The target is hippocalcin-like protein 1 from a scallop (Pectinidae), a member of the EF-hand family of calcium sensors. Its site is a broad, largely hydrophobic surface of helices bordered by loops, and the binder is a three-helix miniprotein. All structures and binding outcomes here are computed from models, not measured.

Target sequence: MGNKSSLPSPRTMKELRAVLSDEYTNEEILGWFEQYKASLSRGESKLTMEAFIRVYSRLFEGEASNFAEQVFRVFDTDGNGVVDFKEFMMGIYVSGSPLEEDMKLDWAFKMYDMNGDGYITKDEMKFMFTSICRMTLAQISGNNSTPEELTDYFFERFDEDNDNRISNKEFVSRARNHREIIHMLEINPCPDD

Starting binder: MSDEEFSKEEFRREYREFRRLKRELFRRAAERGDDELAEESAAAFLAHEGISIASKLAVLAGDPAEQLRIVKRFKEEIERALREQ

A model of the two together, with the target as the first chain:
Amino acid sequence: MGNKSSLPSPRTMKELRAVLSDEYTNEEILGWFEQYKASLSRGESKLTMEAFIRVYSRLFEGEASNFAEQVFRVFDTDGNGVVDFKEFMMGIYVSGSPLEEDMKLDWAFKMYDMNGDGYITKDEMKFMFTSICRMTLAQISGNNSTPEELTDYFFERFDEDNDNRISNKEFVSRARNHREIIHMLEINPCPDD
Amino acid sequence: MSDEEFSKEEFRREYREFRRLKRELFRRAAERGDDELAEESAAAFLAHEGISIASKLAVLAGDPAEQLRIVKRFKEEIERALREQ
Repeated sequence: MGNKSSLPSPRTMKELRAVLSDEYTNEEILGWFEQYKASLSRGESKLTMEAFIRVYSRLFEGEASNFAEQVFRVFDTDGNGVVDFKEFMMGIYVSGSPLEEDMKLDWAFKMYDMNGDGYITKDEMKFMFTSICRMTLAQISGNNSTPEELTDYFFERFDEDNDNRISNKEFVSRARNHREIIHMLEINPCPDD
Repeated sequence: MSDEEFSKEEFRREYREFRRLKRELFRRAAERGDDELAEESAAAFLAHEGISIASKLAVLAGDPAEQLRIVKRFKEEIERALREQ
């Protein structure tokens, strides 16, 4: 019956408390650990990419694997091919908490920066928009209706030096200067969050 | 009020309810020690990024109806999981 660790390692708890103590009690962190363990595939000790694909495929009508892989990559901060409990909690914290605008924008930037080099290229952004359209089965009806058109729209506004890539600094700076983009990136409009 | 403005207001309402339901799932999973419910709760939190990104792109494309559809579907899945308990 005790085939899963009953507690996170002391090192993991120390690291999580250093970052999360203002948002989560120890009891809440341990509650998340139980949910993390419940999400593991039988025989595995850490979350895999297949677990993320399963979640997104259940919740969206279309083809979710490409998008789910990118979410997994952002959670898997050390790039070792699995998401341990620390990475899981950090991802939950960043995505679910009323954080500073800059931290949310940085998380969003990482979703588009597929190779992690600090720049978003047009190809990377188009891949992400395509992945989302395939996942949602969106037939988007606005002025920027294809992944390529959306990419061009975004780069026109964010690529300040016209080098066909967007740095993290450009992304954050331009988002701050455009209220419609700020609204879009801050999905939590409720004051009690 | 325009269709875009209406959809933004409805989106905020649905997103707020989605977050409330996420917290309810977490609380019930913690109270019951039910692995299946705990898995559903973790799934809801993992999917949050997908909903956030997808809804943001719908806004960029000028399609607020699609933004709303995405959030409503996810909210309905959580409601189903809660009813089965």

Edits are always to the binder, and each mutant is built from and compared with the best design so far.

## Mutant 1

Q: Say we engineer F26H/L57F into the binder. Gain, loss, or no real change in binding?

A: No real change is predicted, so the starting design stays. In helix 1, His26 trades phenylalanine's contact with target Gly31 for hydrogen bonds to Gln35. In helix 2, Phe57 keeps target Phe129 and Ile132 and adds Cys133, Ile140 and Leu150, but binder Leu60 loses target Tyr153. Gains and losses may cancel.

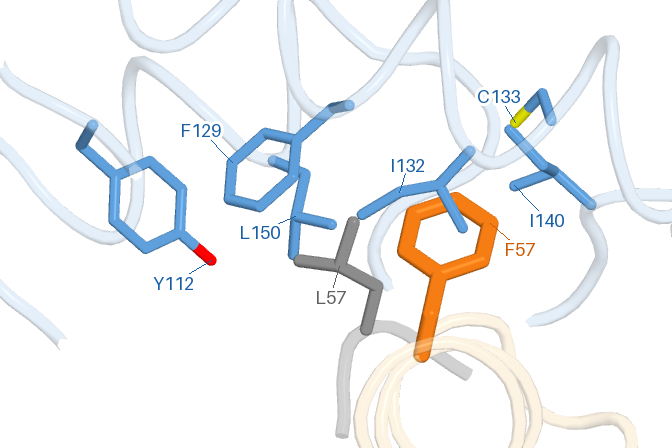
L57F near target Phe129, Ile132 and Leu150, with the old side chain gray, the new one orange and target residues blue. The close-ups each come from a single predicted structure, whose polar contacts are dashed; the text follows the consensus of the predictions, so the two can differ.

## Mutant 2

Q: Is F45Y/I53R positive, negative, or null for affinity?

A: Strongly negative, by prediction. On helix 2, Phe45 lies against target Trp32 and Ile92, and Ile53 against Phe67, Met111 and Ile132. The mutant cannot be placed reliably. Burying a hydroxyl or a charge among these nonpolar groups is probably costly, though neither edit is tested alone.

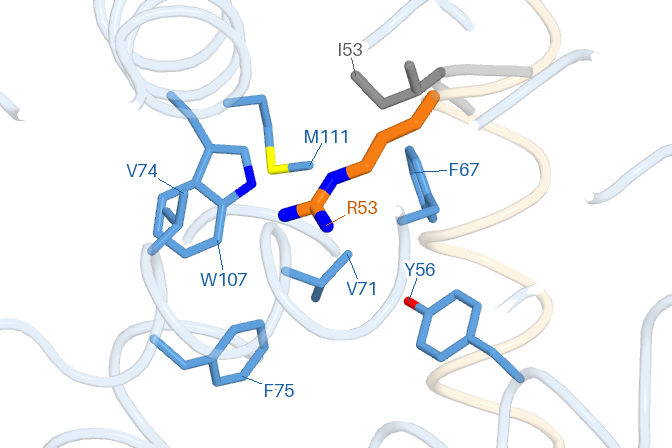
I53R laid onto the earlier design's pose, near target Phe67, Trp107 and Met111.

## Mutant 3

Q: Would E39D/L60W likely compromise the binder's hold on the target?

A: Yes, severely, the model suggests. Binder Glu39 only grazes the target, whereas Leu60, late in helix 2, nestles among target Leu150, Tyr153, Phe154 and Met184. No dependable complex emerges. Tryptophan may overfill that pocket, but the shortened acid could also contribute.

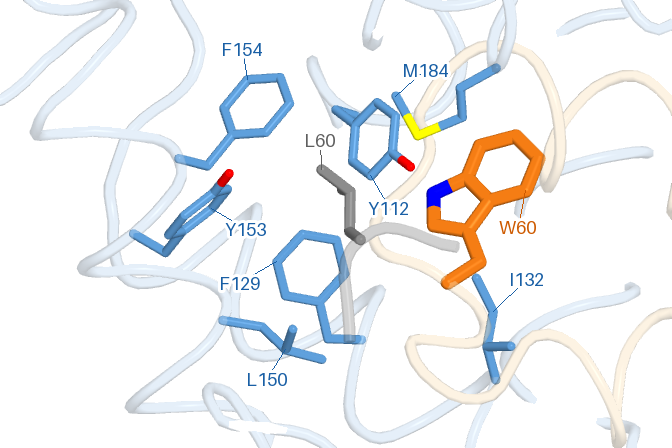
L60W laid onto the earlier design's pose, near target Leu150, Tyr153, Phe154 and Met184.

## Mutant 4

Q: Does Y15K/L60A improve binding?

A: No, a large regression is predicted, with no trustworthy binding arrangement. Helix 1 gives up the ring that rests on target Asn188 and Pro189, while Leu60 shrinks to a methyl side chain. Either loss of packing could be responsible.

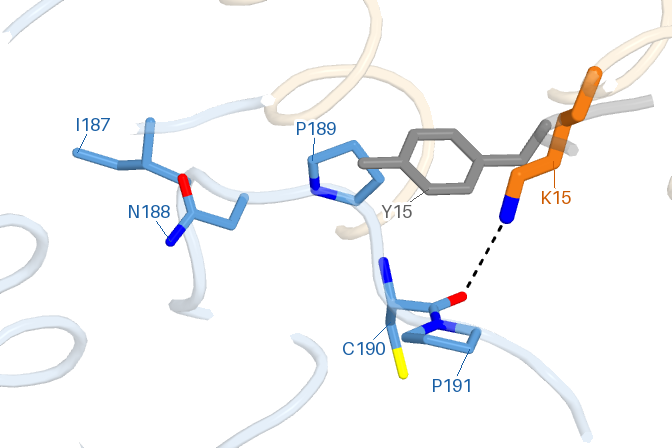
Y15K beside target Asn188, Pro189 and Cys190.

## Mutant 5

Q: Say we introduce R19Y/A42Q. Gain, loss, or no real change?

A: A large predicted loss. Arg19 in helix 1 hydrogen-bonds to target Asn188 and pairs with Asp193, a salt bridge tyrosine cannot make. Ala42 in helix 2 sits loosely near target Trp32 and Phe88, where a polar amide may fit poorly. The mutant's position is uncertain, and the blame cannot be divided.

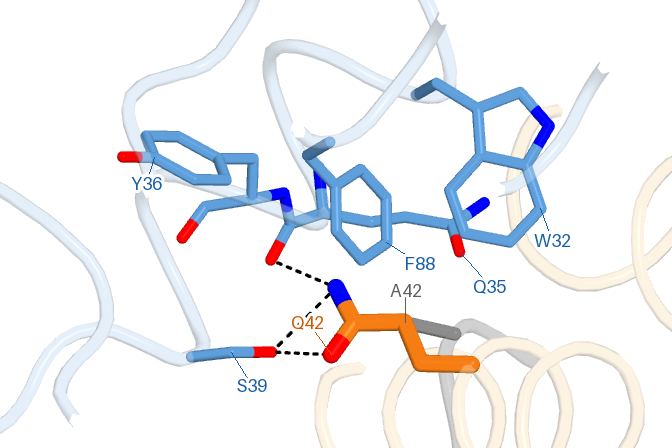
A42Q near target Trp32, Gln35 and Phe88.

## Mutant 6

Q: How does L60A alone rate for affinity: positive, negative, or null?

A: Strongly negative, most likely. This edit suffices to leave the model without a convincing complex, so it could account for mutant 4. Alanine presumably cannot fill the space among target Leu150, Tyr153, Phe154 and Met184. Together with mutant 3, this suggests a pocket sized for leucine.

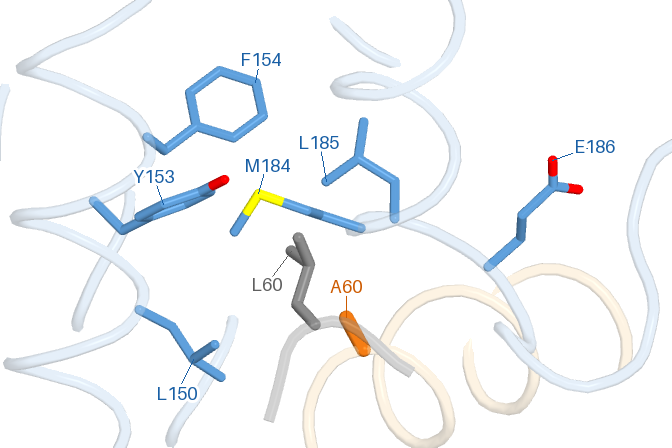
L60A near target Leu150, Tyr153, Phe154 and Met184.

## Mutant 7

Q: Would A42L/F74Y likely weaken the binder's hold?

A: Unlikely; the predicted hold tightens, and both edits are carried forward. Leu42 reaches target Val55 and Phe88, which alanine does not engage firmly, and makes a backbone hydrogen bond to Gln35. In helix 3, Tyr74 shifts from target Leu59 to Phe60 and hydrogen-bonds to the Thr136 backbone. Binder Glu36 also gains a salt bridge to target Arg58, although binder Leu46 loses several aromatic neighbors. Either edit could supply the benefit.

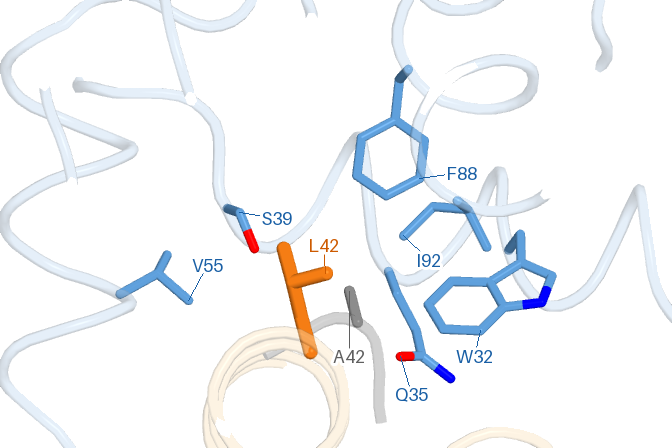
A42L near target Gln35, Val55 and Phe88.

## Mutant 8

Q: Is E66H an improvement in binding?

A: No, it is predicted to be far worse. Glu66 in helix 3 runs along the target loop from Ala138 to Ile140 and hydrogen-bonds to the Gln139 backbone. With histidine, no reliable fit is found. A shorter, stiffer, mostly neutral side chain may be unable to reproduce that bond.

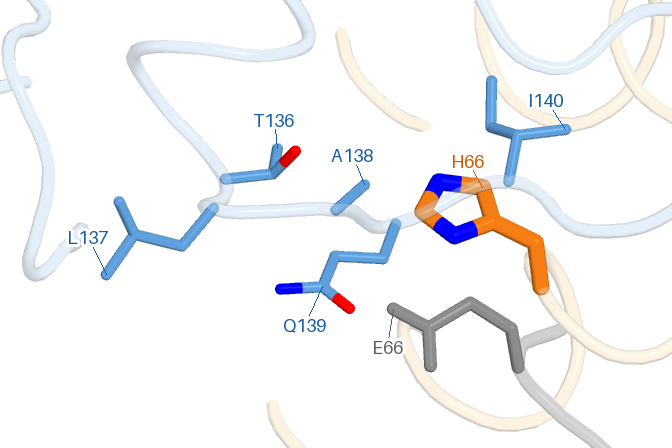
E66H beside target Ala138, Gln139 and Ile140.

## Mutant 9

Q: Say we make A61D. Gain, loss, or no real change in binding?

A: A large loss is expected. Ala61, at the end of helix 2, touches target Ser145 and shares a backbone-to-backbone hydrogen bond with Asn143. The mutant has no well-defined placement. Such a close approach probably leaves little room for a larger, charged group that needs water around it.

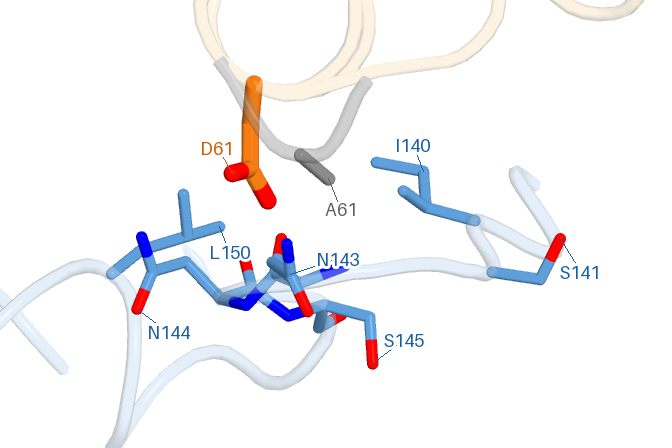
A61D laid onto the earlier design's pose, near target Ile140, Asn143 and Ser145.

## Mutant 10

Q: Rate I53L/I70L for affinity: positive, negative, or null?

A: Strongly negative in the model, which finds no credible complex. Ile53 sits against target Phe67 and Ile132, while Ile70 in helix 3 only brushes Ala138. Both edits preserve size and hydrophobicity, so the contacts do not readily explain the result. Branching may matter, either at the interface or within the binder.

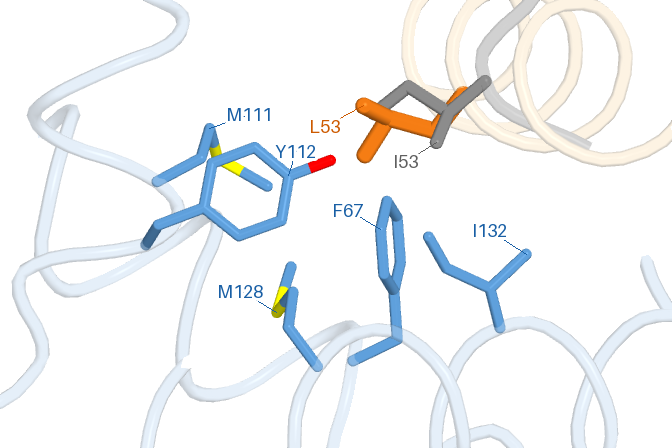
I53L near target Phe67, Met111 and Ile132.

## Mutant 11

Q: Would E40L likely compromise the binder's grip?

A: Unlikely; the grip is predicted to tighten, and the edit is kept. Glu40 in helix 2 forms a salt bridge with target Arg58. Leucine gives that up but lies against both Arg58 and Leu59, and binder Leu46 regains target Phe52. Nonpolar packing seems worth more here than the ion pair, perhaps because binder Glu36 already partners Arg58.

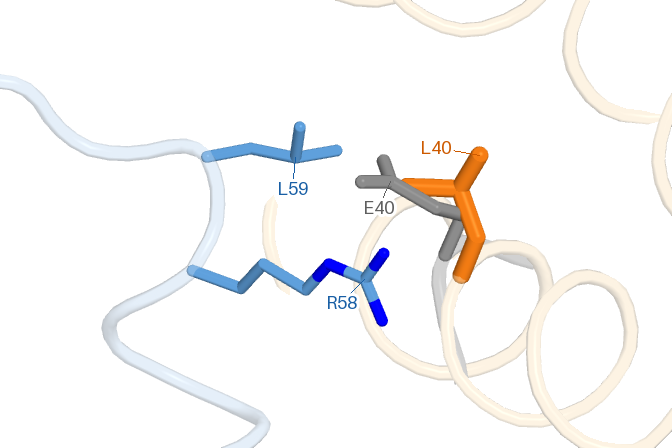
E40L beside target Arg58 and Leu59.

## Mutant 12

Q: Does V59E/E77K represent better binding?

A: Yes, a predicted improvement, making this the best design so far. Glu77 in helix 3 sits near the like charge of target Glu61. Lys77 instead forms a salt bridge with it and touches target Leu59, while binder Arg73 also pairs with Glu61. Position 59 in helix 2 goes from no steady contact to skimming target His183. Relieved repulsion is the likelier explanation, though the edits are not separated.

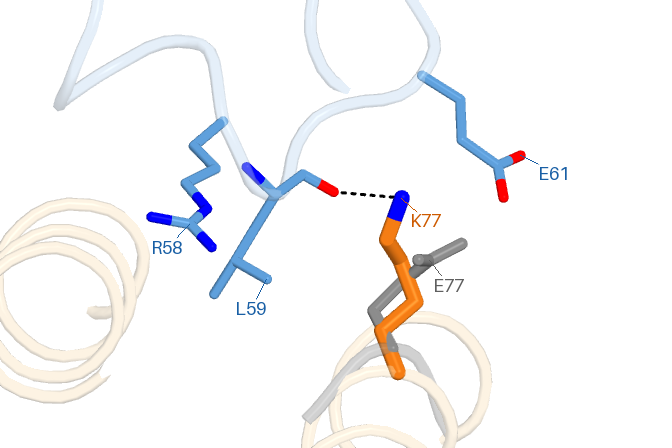
E77K near target Arg58, Leu59 and Glu61.

## Mutant 13

Q: Say we build in F45L/K56Q. Gain, loss, or no real change?

A: No real change is expected, and neither edit is kept. Leu45 retains target Trp32 and Ile92, exchanging Gly96 for Phe88. In helix 2, Gln56 gives up lysine's hydrogen bonds to the backbone of target His183 and Glu186, but makes its own to His183 and still touches Met184. Each replacement seems to preserve enough of the original role.

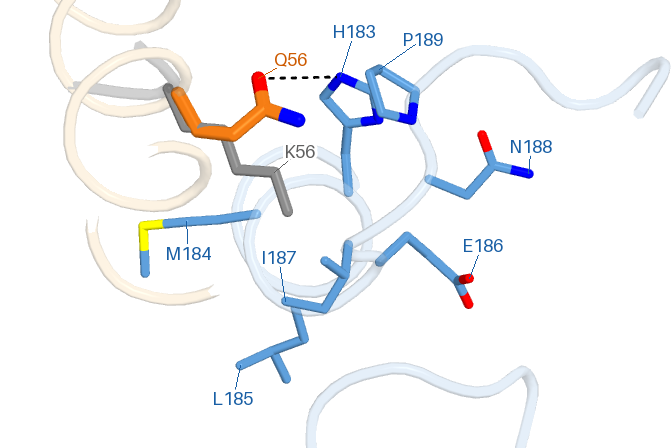
K56Q near target His183, Met184 and Glu186.

## Mutant 14

Q: Is L46P/K56L positive, negative, or null for affinity?

A: Negative, most likely, so the mutant is set aside. Pro46 keeps target Tyr56 and exchanges Phe52 for Phe75 and Ile92, but proline tends to strain a helix and this one sits within helix 2. Leu56 retains only target Met184 and, unlike lysine or glutamine, has no side-chain hydrogen bonds to offer. The salt bridge from binder Glu36 to target Arg58 also disappears. Either edit could be costly.

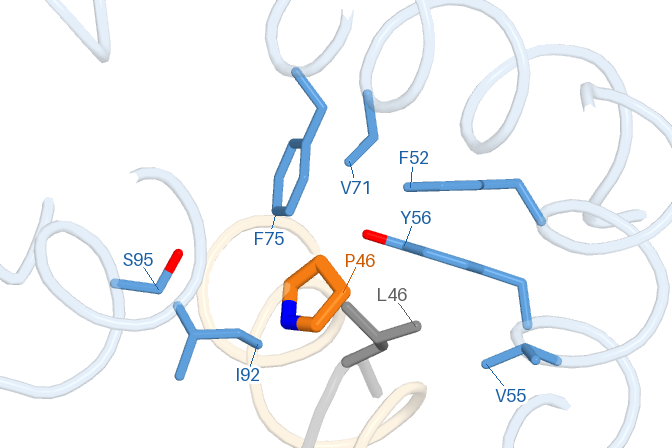
L46P near target Phe52, Tyr56, Phe75 and Ile92.

## Mutant 15

Q: Would E31A/E49I likely loosen the binder's hold?

A: Unlikely; a tighter hold is predicted, and both edits are carried forward. Glu49 in helix 2 hydrogen-bonds to target Trp107 but places a charge in greasy surroundings. Ile49 instead fits against target Phe67, Val71, Ser95 and Ile187. Binder His48 and Gly50 gain hydrogen bonds to target Ser95 and Tyr56, respectively. Position 31 in helix 1 makes no steady contact either way, so E49I is the more plausible cause, though it is not isolated.

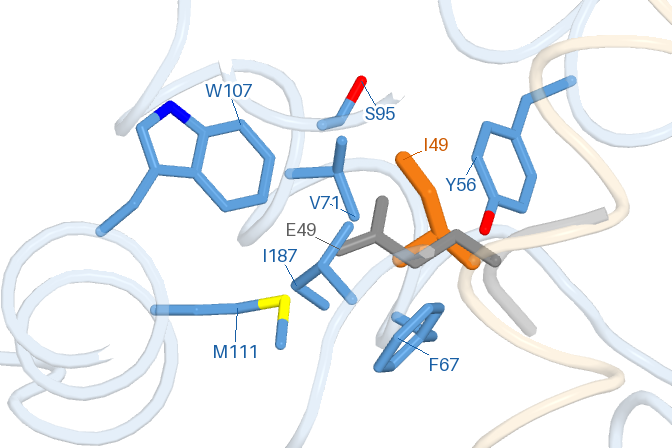
E49I among target Phe67, Val71, Ser95, Trp107 and Ile187.

## Mutant 16

Q: Does Y15K/A38L improve binding to the target?

A: No, a regression is predicted. Lys15 replaces tyrosine's contact with target Cys190 with a salt bridge to Asp193. In helix 2, Leu38 extends alanine's contact with target Gln35 to Glu34 and the target's own Ala38. These added contacts do not explain the decline; an exposed ion pair may be a poor substitute for ring packing.

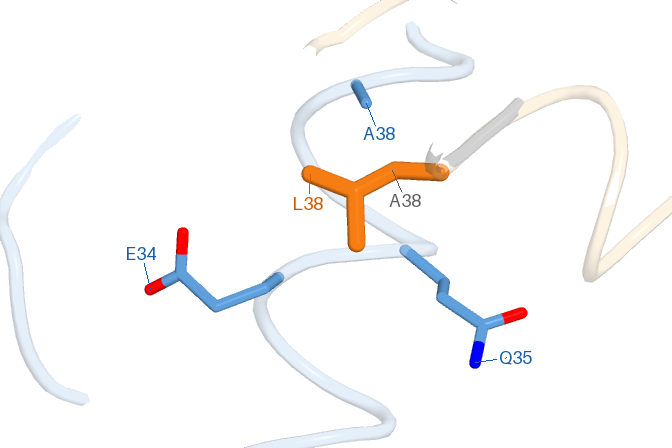
A38L near target Glu34, Gln35 and Ala38.

## The overall best

Mutant 15 is the overall best, carrying E31A/E40L/A42L/E49I/V59E/F74Y/E77K. It is predicted to bind far better than the start, with a confidently modeled interface.

Final binder: MSDEEFSKEEFRREYREFRRLKRELFRRAAARGDDELAELSLAAFLAHIGISIASKLAELAGDPAEQLRIVKRYKEKIERALREQ

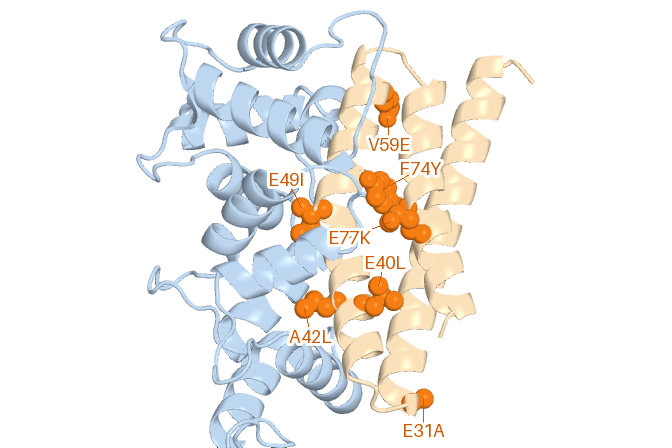
The final complex, with the target pale blue, the binder pale orange and side chains that differ from the start as orange spheres.

## What the target wants

The predictions favor a nonpolar face along binder helix 2: leucine at 40 beside target Arg58, leucine at 42 against Val55 and Phe88, phenylalanine or perhaps leucine at 45 against Trp32, and leucine at 46 against Phe52 and Tyr56. Farther along, they favor isoleucine at 49 and 53 around target Phe67, and leucine at 60 against Leu150, Tyr153 and Met184.

At the edges, they favor a small Ala61 and hydrogen-bonding side chains: Glu66 and Tyr74 for the backbone of target Gln139 and Thr136, and lysine or glutamine at 56 near His183. Binder Arg73 and Lys77 suit the neighborhood of target Glu61, while Arg19 suits the acidic tail.

The clearest things to avoid are alanine at 60, aspartate at 61 and histidine at 66. Paired edits also argue, less directly, against charges in the hydrophobic center, an acid at 77, tryptophan at 60 and proline at 46. Extra contacts alone do not ensure better predicted binding.